Mutating a nanobody against the toxin RelE

The target is the addiction module toxin RelE from the Parcubacteria group.

Target sequence: MEIVFSNARAQKFFENIDKHIRPRVVRGLELLERYGNALGMPHSKALGGGLFELRIIGITHIRFVYAFSRNRIFILHIFHKKTVRIAQHDIAYARAQFKAWRRGIA

Starting nanobody, numbered sequentially along the chain: QVQLQESGGGLVQAGGSLRLSCAASGSVLRLHRMTWYRQAPGKQREWVATMFRDGGAHYASSVEGRFTLSRDNAKNTVYLQMNSLKPEDTAVYYCNLMKRFESYWGQGTQVTVSS

This is the structural model for those sequences.
């Protein structure tokens, strides 16, 4: 299932991820690409509203929020996690990106 | 490695049309996702349109109905046909190719729409 960065901010964040952790991040994305909706805990957690959190083993400070649409995986938001729970403003931002993306074709 | 070359930018009056091209070398374009972004002075880079590997297209709401993606596999080139251009479409347009998780960018082409 193809992974797509849905916006320039998410893609720029990904391109600037530290080189020392980047191979592990890429491995997490490869698992998501391979397993799609079958990817579960500990790698993926549902956030509600069709949003999911990708968790990279060994990397606790970066989170990916993604969604499925038309047999593709959309990376909606990437951010530095400051607390145990994802902040509501990060979830709201990802939800807005998904809504904007769906309007472009739907 | 992969090299991308944008072309087709220029100065055009509002209501006019331009066709941008993104030609690739070092990789077969249709095997990868291609995206057009644009950046106006003092603004963040904005997603414009994406062509998926299966040839499907997705457009930002600000350009839907006015812009059309197409691909010429023989020339290894993606086109962005831009119709009914508006002054707010003024920007440098960049093509991006994502090969696996490696990102490749062209150098950009300037589009200027006068009122």
């Amino acid at each position: 299932m193809e992974i797509v960065f849905s916006n320039a901010r998410a893609q720029k964040f990904f391109e600037n991820i530290d080189k020392h952790i980047r191979p592990r991040v890429v491995r997490g994305l490869e698992l998501l690409e391979r397993y799609g909706n079958a990817l579960g805990m500990p790698h993926s957690k549902a956030l509600g509203g069709g949003l999911f959190e990708l968790r990279i083993i060994g990397i606790t400070h970066i989170r990916f929020v993604y969604a499925f649409s038309r047999n593709r995986i959309f990376i909606l938001h990437i951010f530095h996690k400051k607390t145990v729970r994802i902040a509501q403003h990060d979830i709201a931002y990802a939800r807005a990106q998904f809504k904007a993306w769906r309007r472009g074709i739907a | 490695q992969v090299q991308l070359q944008e072309s087709g930018g220029g100065l055009v009056q509002a209501g006019g049309s331009l066709r941008l091209s993104c030609a690739a070398s070092g990789s077969v374009l249709r095997l990868h996702r291609m995206t057009w972004y644009r950046q106006a002075p003092g603004k963040q880079r904005e997603w414009v349109a994406t062509m998926f590997r299966d040839g499907g297209a997705h457009y930002a709401s600000s350009v839907e109905g006015r812009f059309t993606l197409s691909r010429d596999n023989a020339k290894n080139t993606v086109y962005l046909q831009m119709n009914s251009l508006k002054p707010e479409d003024t920007a440098v347009y960049y093509c991006n190719l994502m090969k696996r998780f490696e990102s490749y960018w062209g150098q950009g082409t300037q589009v200027t729409v006068s009122s």

All structures and binding changes below are a model's predictions, not measurements.

The first design mutates the binder's alanine 57 to tryptophan and phenylalanine 101 to alanine. Ala57 in CDR2 has no lasting contact, while Phe101 in CDR3 nestles among target Ile3, Phe14, Val26, Leu29 and Glu30. In silico, the design underperforms the starting sequence by a wide margin. No reliable complex emerges. Emptying a mostly hydrophobic pocket is the likely cause, though the bulky Trp57 may contribute.

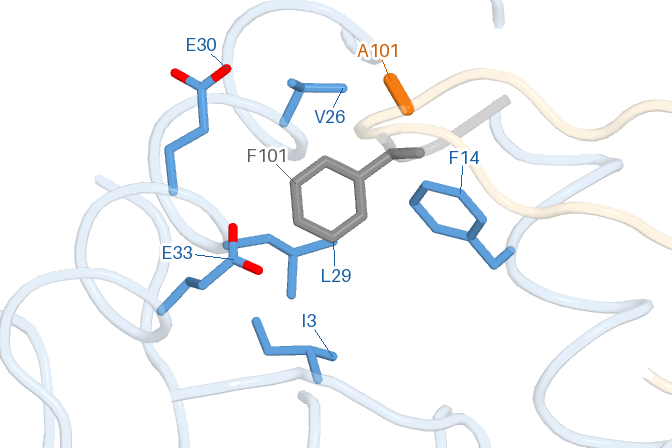
Phenylalanine 101 to alanine, with the old side chain gray, the new one orange, and target residues including Ile3, Phe14, Val26 and Leu29 blue. Throughout, dashed lines are the polar contacts of just the one model drawn; the description keeps to bonds found in a majority of the models.

The starting nanobody remains the parent sequence for phenylalanine 52 to lysine, aspartate 54 to tyrosine, tyrosine 59 to alanine and phenylalanine 101 to isoleucine. In CDR2, Phe52 rests on target Val4, Arg72, Phe74 and Trp101, Asp54 forms a salt bridge with Arg72, and Tyr59 grazes Gly104. This design falls far short of the parent sequence and cannot be placed with confidence. A lysine near target Arg72, the missing acid and a smaller side chain in the pocket could each hurt.

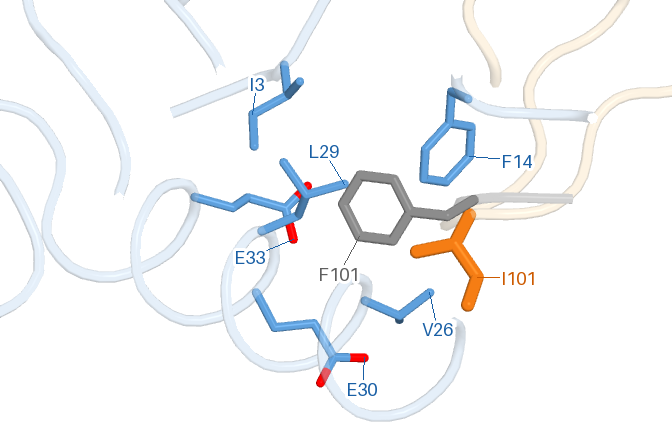
Phenylalanine 101 to isoleucine, overlaid on the parent pose near target Ile3, Phe14, Val26 and Leu29.

In CDR3, asparagine 96 to glutamate is paired with arginine 100 to histidine. Asn96 hydrogen bonds to target Gln11, and Arg100 forms salt bridges with target Glu30 and Glu33. The design performs on a par with the parent sequence, which is retained in any tie. Glu96 keeps the hydrogen bond but sits near the like charge of target Glu15, and His100 finds no stable partner. New contacts from framework Trp47 and Ser61 to the target's C-terminal tail may offset these costs.

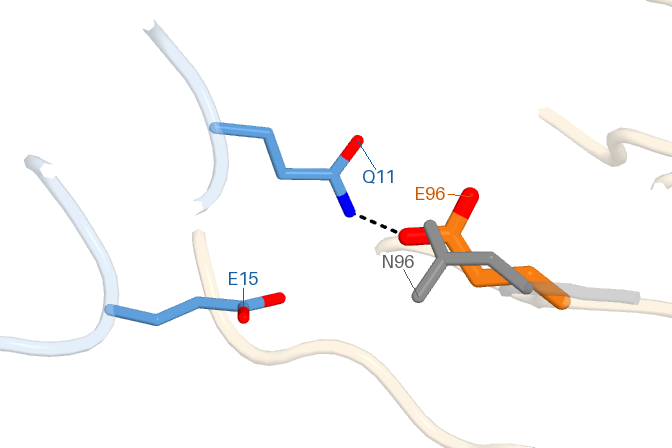
Asparagine 96 to glutamate beside target Gln11 and Glu15.

Phenylalanine 52 to tyrosine and tyrosine 59 to leucine alter the ring lying over target Val4 and the residue brushing Gly104. Predicted binding is essentially unchanged. Tyr52 holds on to target Val4 and Arg72 but not Phe74 or Trp101, and Leu59 stays peripheral. An aromatic ring against Val4 and Arg72 may be sufficient here.

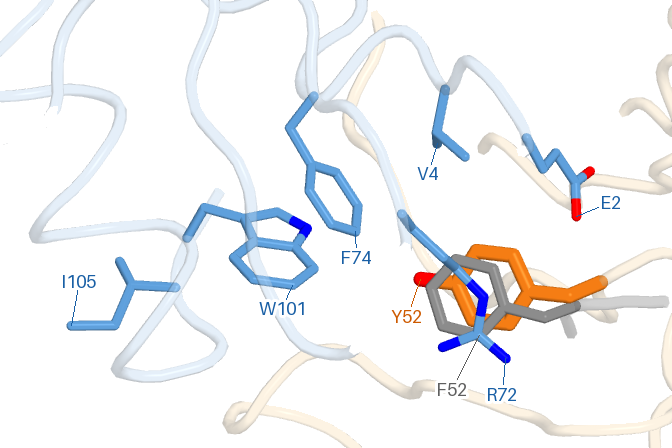
Phenylalanine 52 to tyrosine among target Val4, Arg72, Phe74 and Trp101.

The next design combines arginine 33 to threonine in CDR1 with lysine 99 to arginine in CDR3. Arg33 leans on target Val4, and Lys99 makes no consistent contact. It outperforms the parent sequence in silico, and both mutations carry forward. Thr33 still touches Val4 and adds a hydrogen bond to target Glu2, although binder Arg100 loses its bridge to Glu30. Since Arg99 does not engage the target, the short, polar threonine is the likelier contributor, but neither is tested alone.

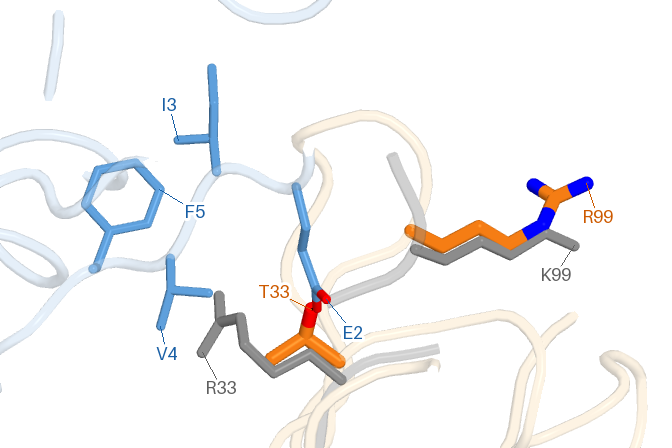
Arginine 33 to threonine and lysine 99 to arginine, with target Glu2, Ile3, Val4 and Phe5.

Asparagine 96 to leucine and serine 103 to asparagine change two CDR3 residues that hydrogen bond to target Gln11, with Ser103 also bonding to Glu15. The result is about level with the parent sequence. Leu96 lies against Gln11 and Asn103 bonds to it alone, while binder Tyr37 loses its bond to Gln11 and Met98 its packing there. This polar network apparently tolerates some rearrangement.

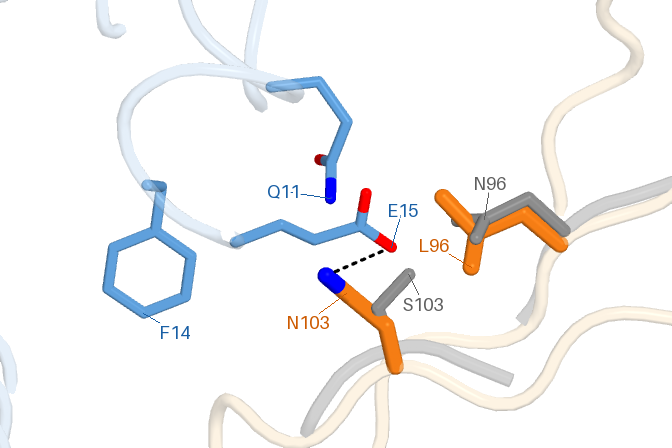
Serine 103 to asparagine and asparagine 96 to leucine near target Gln11, Phe14 and Glu15.

Another design carries phenylalanine 52 to histidine, arginine 53 to aspartate, phenylalanine 101 to tyrosine and serine 103 to asparagine. Besides the two packed rings and the serine's hydrogen bonds, this affects Arg53 in CDR2, which forms salt bridges with target Glu2 and Glu33. It underperforms in silico. Asp53 now puts a negative charge beside Glu2, His52 covers less of the target, and Tyr101 stays in the pocket, bonding to Glu33. Charge repulsion is a plausible cause, alongside lost hydrogen bonds to target Gln11 and Trp101.

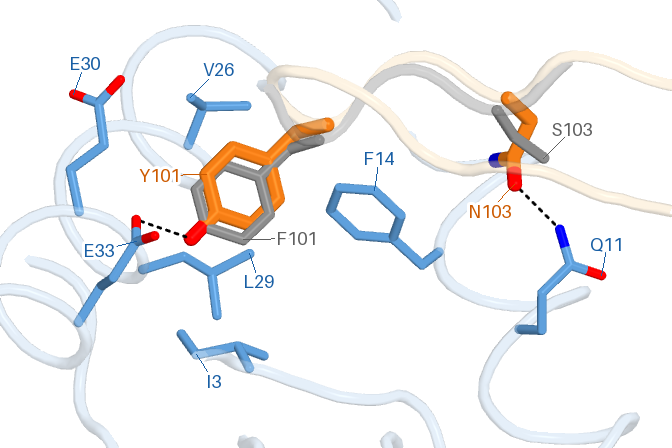
Phenylalanine 101 to tyrosine and serine 103 to asparagine, with target Gln11, Phe14, Leu29 and Glu33.

Phenylalanine 52 to asparagine, tyrosine 59 to phenylalanine, phenylalanine 101 to tryptophan and serine 103 to aspartate come next. The old residues meet target Val4, Gly104, the Phe14 pocket and Glu15, respectively. The design underperforms severely, with no dependable binding mode. Tryptophan may be too large for the pocket, Asp103 may repel Glu15, and Asn52 gives up the ring, but these effects cannot be separated.

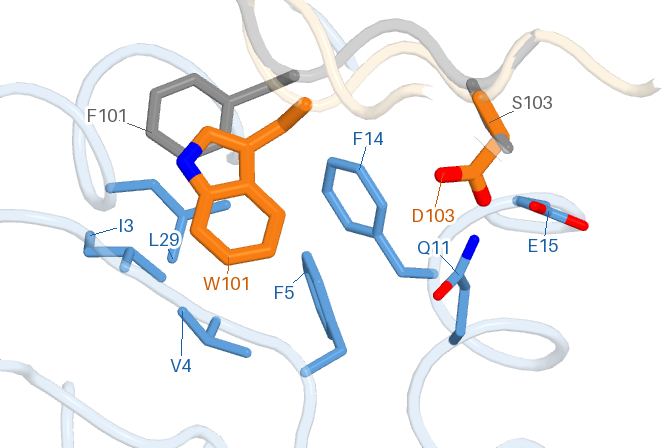
Phenylalanine 101 to tryptophan and serine 103 to aspartate, overlaid on the parent pose near target Ile3, Gln11, Phe14 and Glu15.

A further design makes phenylalanine 52 to tryptophan, arginine 53 to alanine, tyrosine 59 to phenylalanine and serine 103 to asparagine. In the parent sequence, Phe52 and Arg53 both touch target Glu2, Tyr59 skims Gly104, and Ser103 bonds to Gln11 and Glu15. In silico, the combination underperforms. Trp52 preserves most of the packing, but Ala53 reaches nothing and several contacts with target Gln11 disappear. Since Asn103 is tolerated in an earlier design, losing the arginine's salt bridges is the stronger suspect.

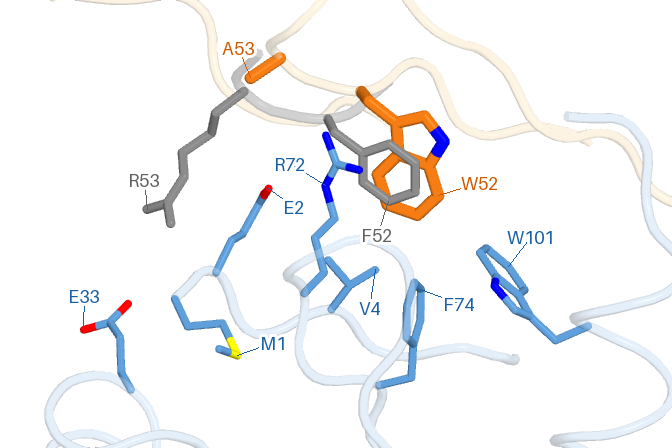
Phenylalanine 52 to tryptophan and arginine 53 to alanine, with target Glu2, Val4, Glu33 and Arg72.

Histidine 58 to glutamine is tested alone. This CDR2 histidine lies against target Trp101, Gly104 and Ile105 and hydrogen bonds to the backbone there. The design roughly matches the parent sequence. Gln58 keeps only the packing against Trp101, which suggests that the other contacts add little.

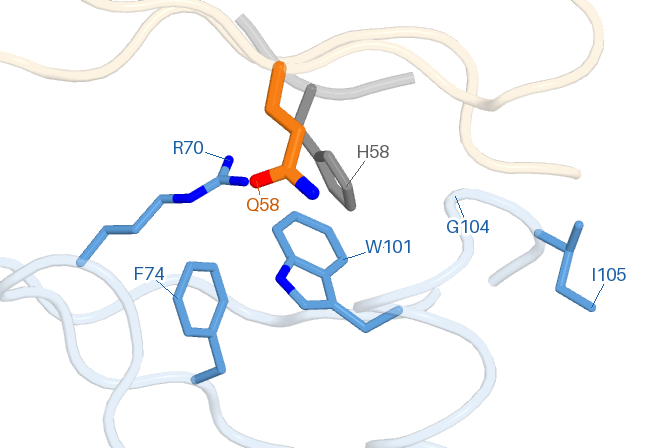
Histidine 58 to glutamine beside target Trp101, Gly104 and Ile105.

Histidine 58 to glutamine then joins tyrosine 59 to arginine, asparagine 96 to aspartate and serine 103 to alanine. The first two positions face the target's tail, and the others bond to target Gln11. This set heavily underperforms, leaving no trustworthy complex to inspect. Gln58 is neutral alone, so the trouble probably involves the others, perhaps through adding an acid near target Glu15 while removing the serine hydroxyl.

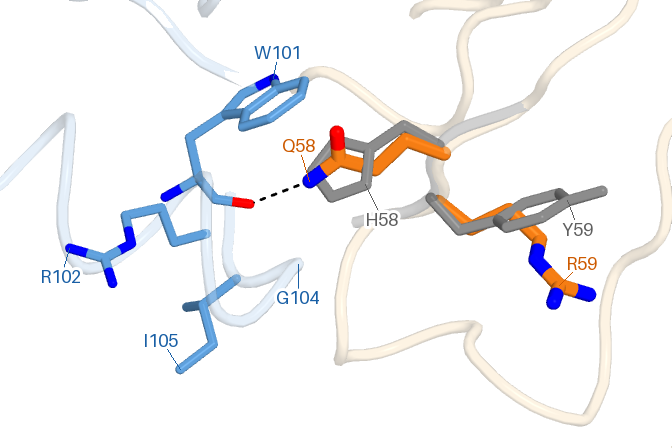
Histidine 58 to glutamine and tyrosine 59 to arginine near target Trp101, Arg102, Gly104 and Ile105.

Phenylalanine 52 to glutamate comes with methionine 98 to threonine. Phe52 covers the patch around target Val4, and Met98 in CDR3 contacts target Phe5 and Gln11. The design underperforms by a large margin, and its placement is uncertain. Both mutations remove hydrophobic surface, and Glu52 could also repel target Glu2.

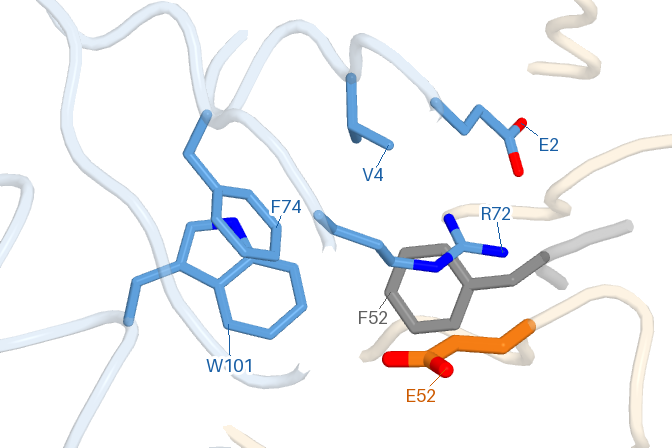
Phenylalanine 52 to glutamate among target Glu2, Val4, Arg72, Phe74 and Trp101.

Glycine 56 to serine changes a CDR2 residue that only just reaches target Arg72. This design outperforms the parent sequence in silico and replaces it. Ser56 hydrogen bonds to Arg72, which already pairs with binder Asp54. The gain belongs to this single mutation, probably because a small hydroxyl side chain gives the arginine another partner without crowding it.

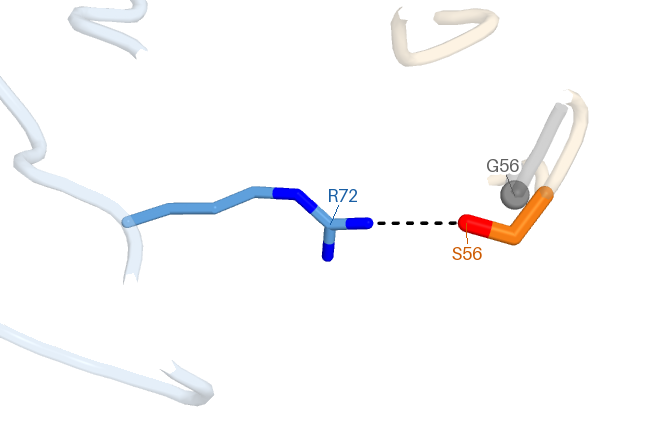
Glycine 56 to serine beside target Arg72.

Next are arginine 53 to lysine, aspartate 54 to glutamate, serine 56 to histidine and serine 103 to lysine. Arg53 pairs with target Glu2, Asp54 and Ser56 hold Arg72, and Ser103 bonds to Gln11 and Glu15. The design greatly underperforms, and no convincing complex is predicted. Charges at 53 and 54 are conserved, so altered reach there, or bulky replacements for the serines, may be responsible.

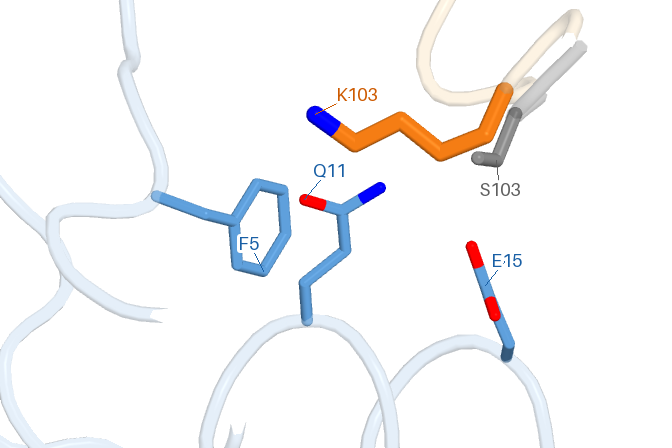
Serine 103 to lysine near target Phe5, Gln11 and Glu15.

Histidine 32 to alanine and methionine 34 to valine in CDR1 accompany threonine 50 to leucine and histidine 58 to glutamine in CDR2. The CDR1 pair has no persistent contacts, Thr50 grazes target Val4, and His58 lies along target Trp101 and the tail. In silico this outperforms the parent sequence, and all four mutations are kept. Leu50 now packs against Val4, Gln58 touches only Trp101, and the CDR1 pair still makes no contact. The added hydrophobic packing is the most visible explanation, though indirect CDR1 effects remain possible.

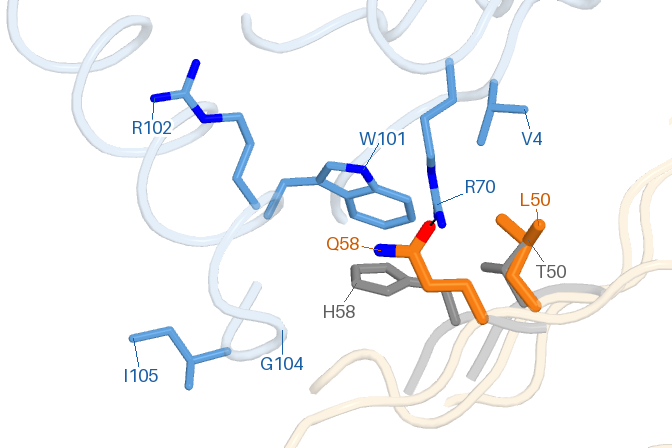
Histidine 58 to glutamine and threonine 50 to leucine, with target Val4, Trp101, Gly104 and Ile105.

Another design combines alanine 32 to tyrosine, threonine 33 to glutamine, serine 56 to glycine and glutamine 58 to histidine. Ala32 is unengaged, Thr33 bonds to target Glu2, Ser56 bonds to Arg72, and Gln58 rests on Trp101. It comes out about even with the parent sequence. Gln33 bonds to both Glu2 and the backbone of target Ile3, and His58 regains its bond to the Trp101 backbone. These gains may balance the loss of the Ser56 bond and of the salt bridge from binder Arg53 to Glu2.

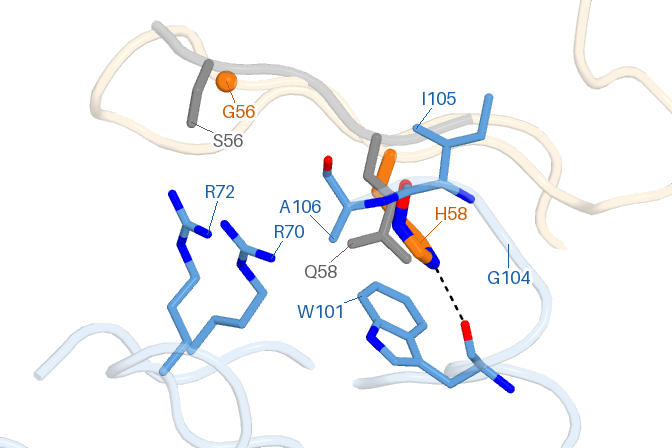
Glutamine 58 to histidine and serine 56 to glycine near target Arg72, Trp101 and Ile105.

Leucine 50 to threonine and phenylalanine 52 to valine change two residues that sit on target Val4, with Phe52 also reaching Glu2, Arg72 and Phe74. The design underperforms sharply in silico. Thr50 hardly reaches Val4, and Val52 keeps only Glu2 and Arg72. Shortening both side chains likely leaves the hydrophobic patch poorly covered.

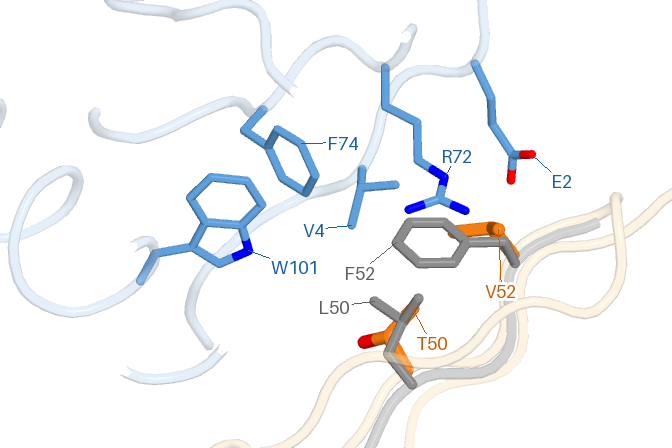
Phenylalanine 52 to valine and leucine 50 to threonine, with target Glu2, Val4, Arg72 and Phe74.

The best design overall carries Ala32, Thr33, Val34, Leu50, Ser56, Gln58 and Arg99, and it far outperforms the starting nanobody in silico, with a confidently predicted interface.

Its sequence: QVQLQESGGGLVQAGGSLRLSCAASGSVLRLATVTWYRQAPGKQREWVALMFRDGSAQYASSVEGRFTLSRDNAKNTVYLQMNSLKPEDTAVYYCNLMRRFESYWGQGTQVTVSS

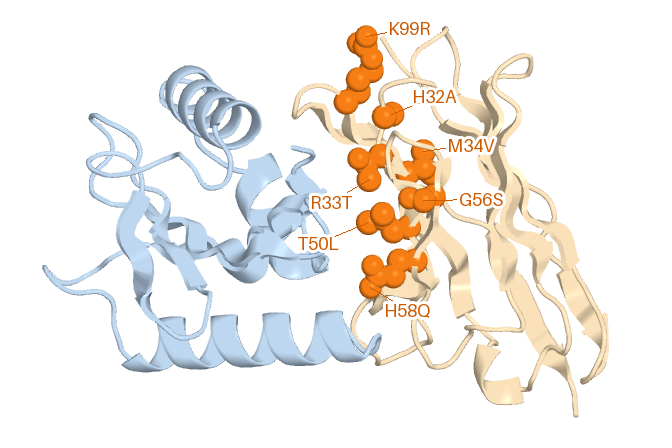
The whole complex, with the target pale blue, the binder pale orange and side chains that differ from the start as orange spheres.

The predictions favor a binder that covers two hydrophobic sites. Binder Phe101 fills the pocket lined by target Ile3, Phe14, Val26 and Leu29, with Met98 packing nearby. Every design that replaces it underperforms, though always with other mutations present. The target's Val4 patch suits phenylalanine or tyrosine at binder position 52, apparently helped by leucine at 50.

Around these sites, the predictions favor Arg53 and a hydrogen bonding residue at 33 facing target Glu2, Asp54 and Ser56 facing target Arg72, and a small, neutral polar residue at 103. That residue works with binder Tyr37, Asn96 and Trp105 at target Gln11 and Glu15. Binder positions 32, 58, 59 and 96 tolerate some variation. The changes to avoid, all inferred from combined mutations, are nonaromatic residues at 52, replacing Phe101, removing or reversing the charge at 53, and adding a charge at 103.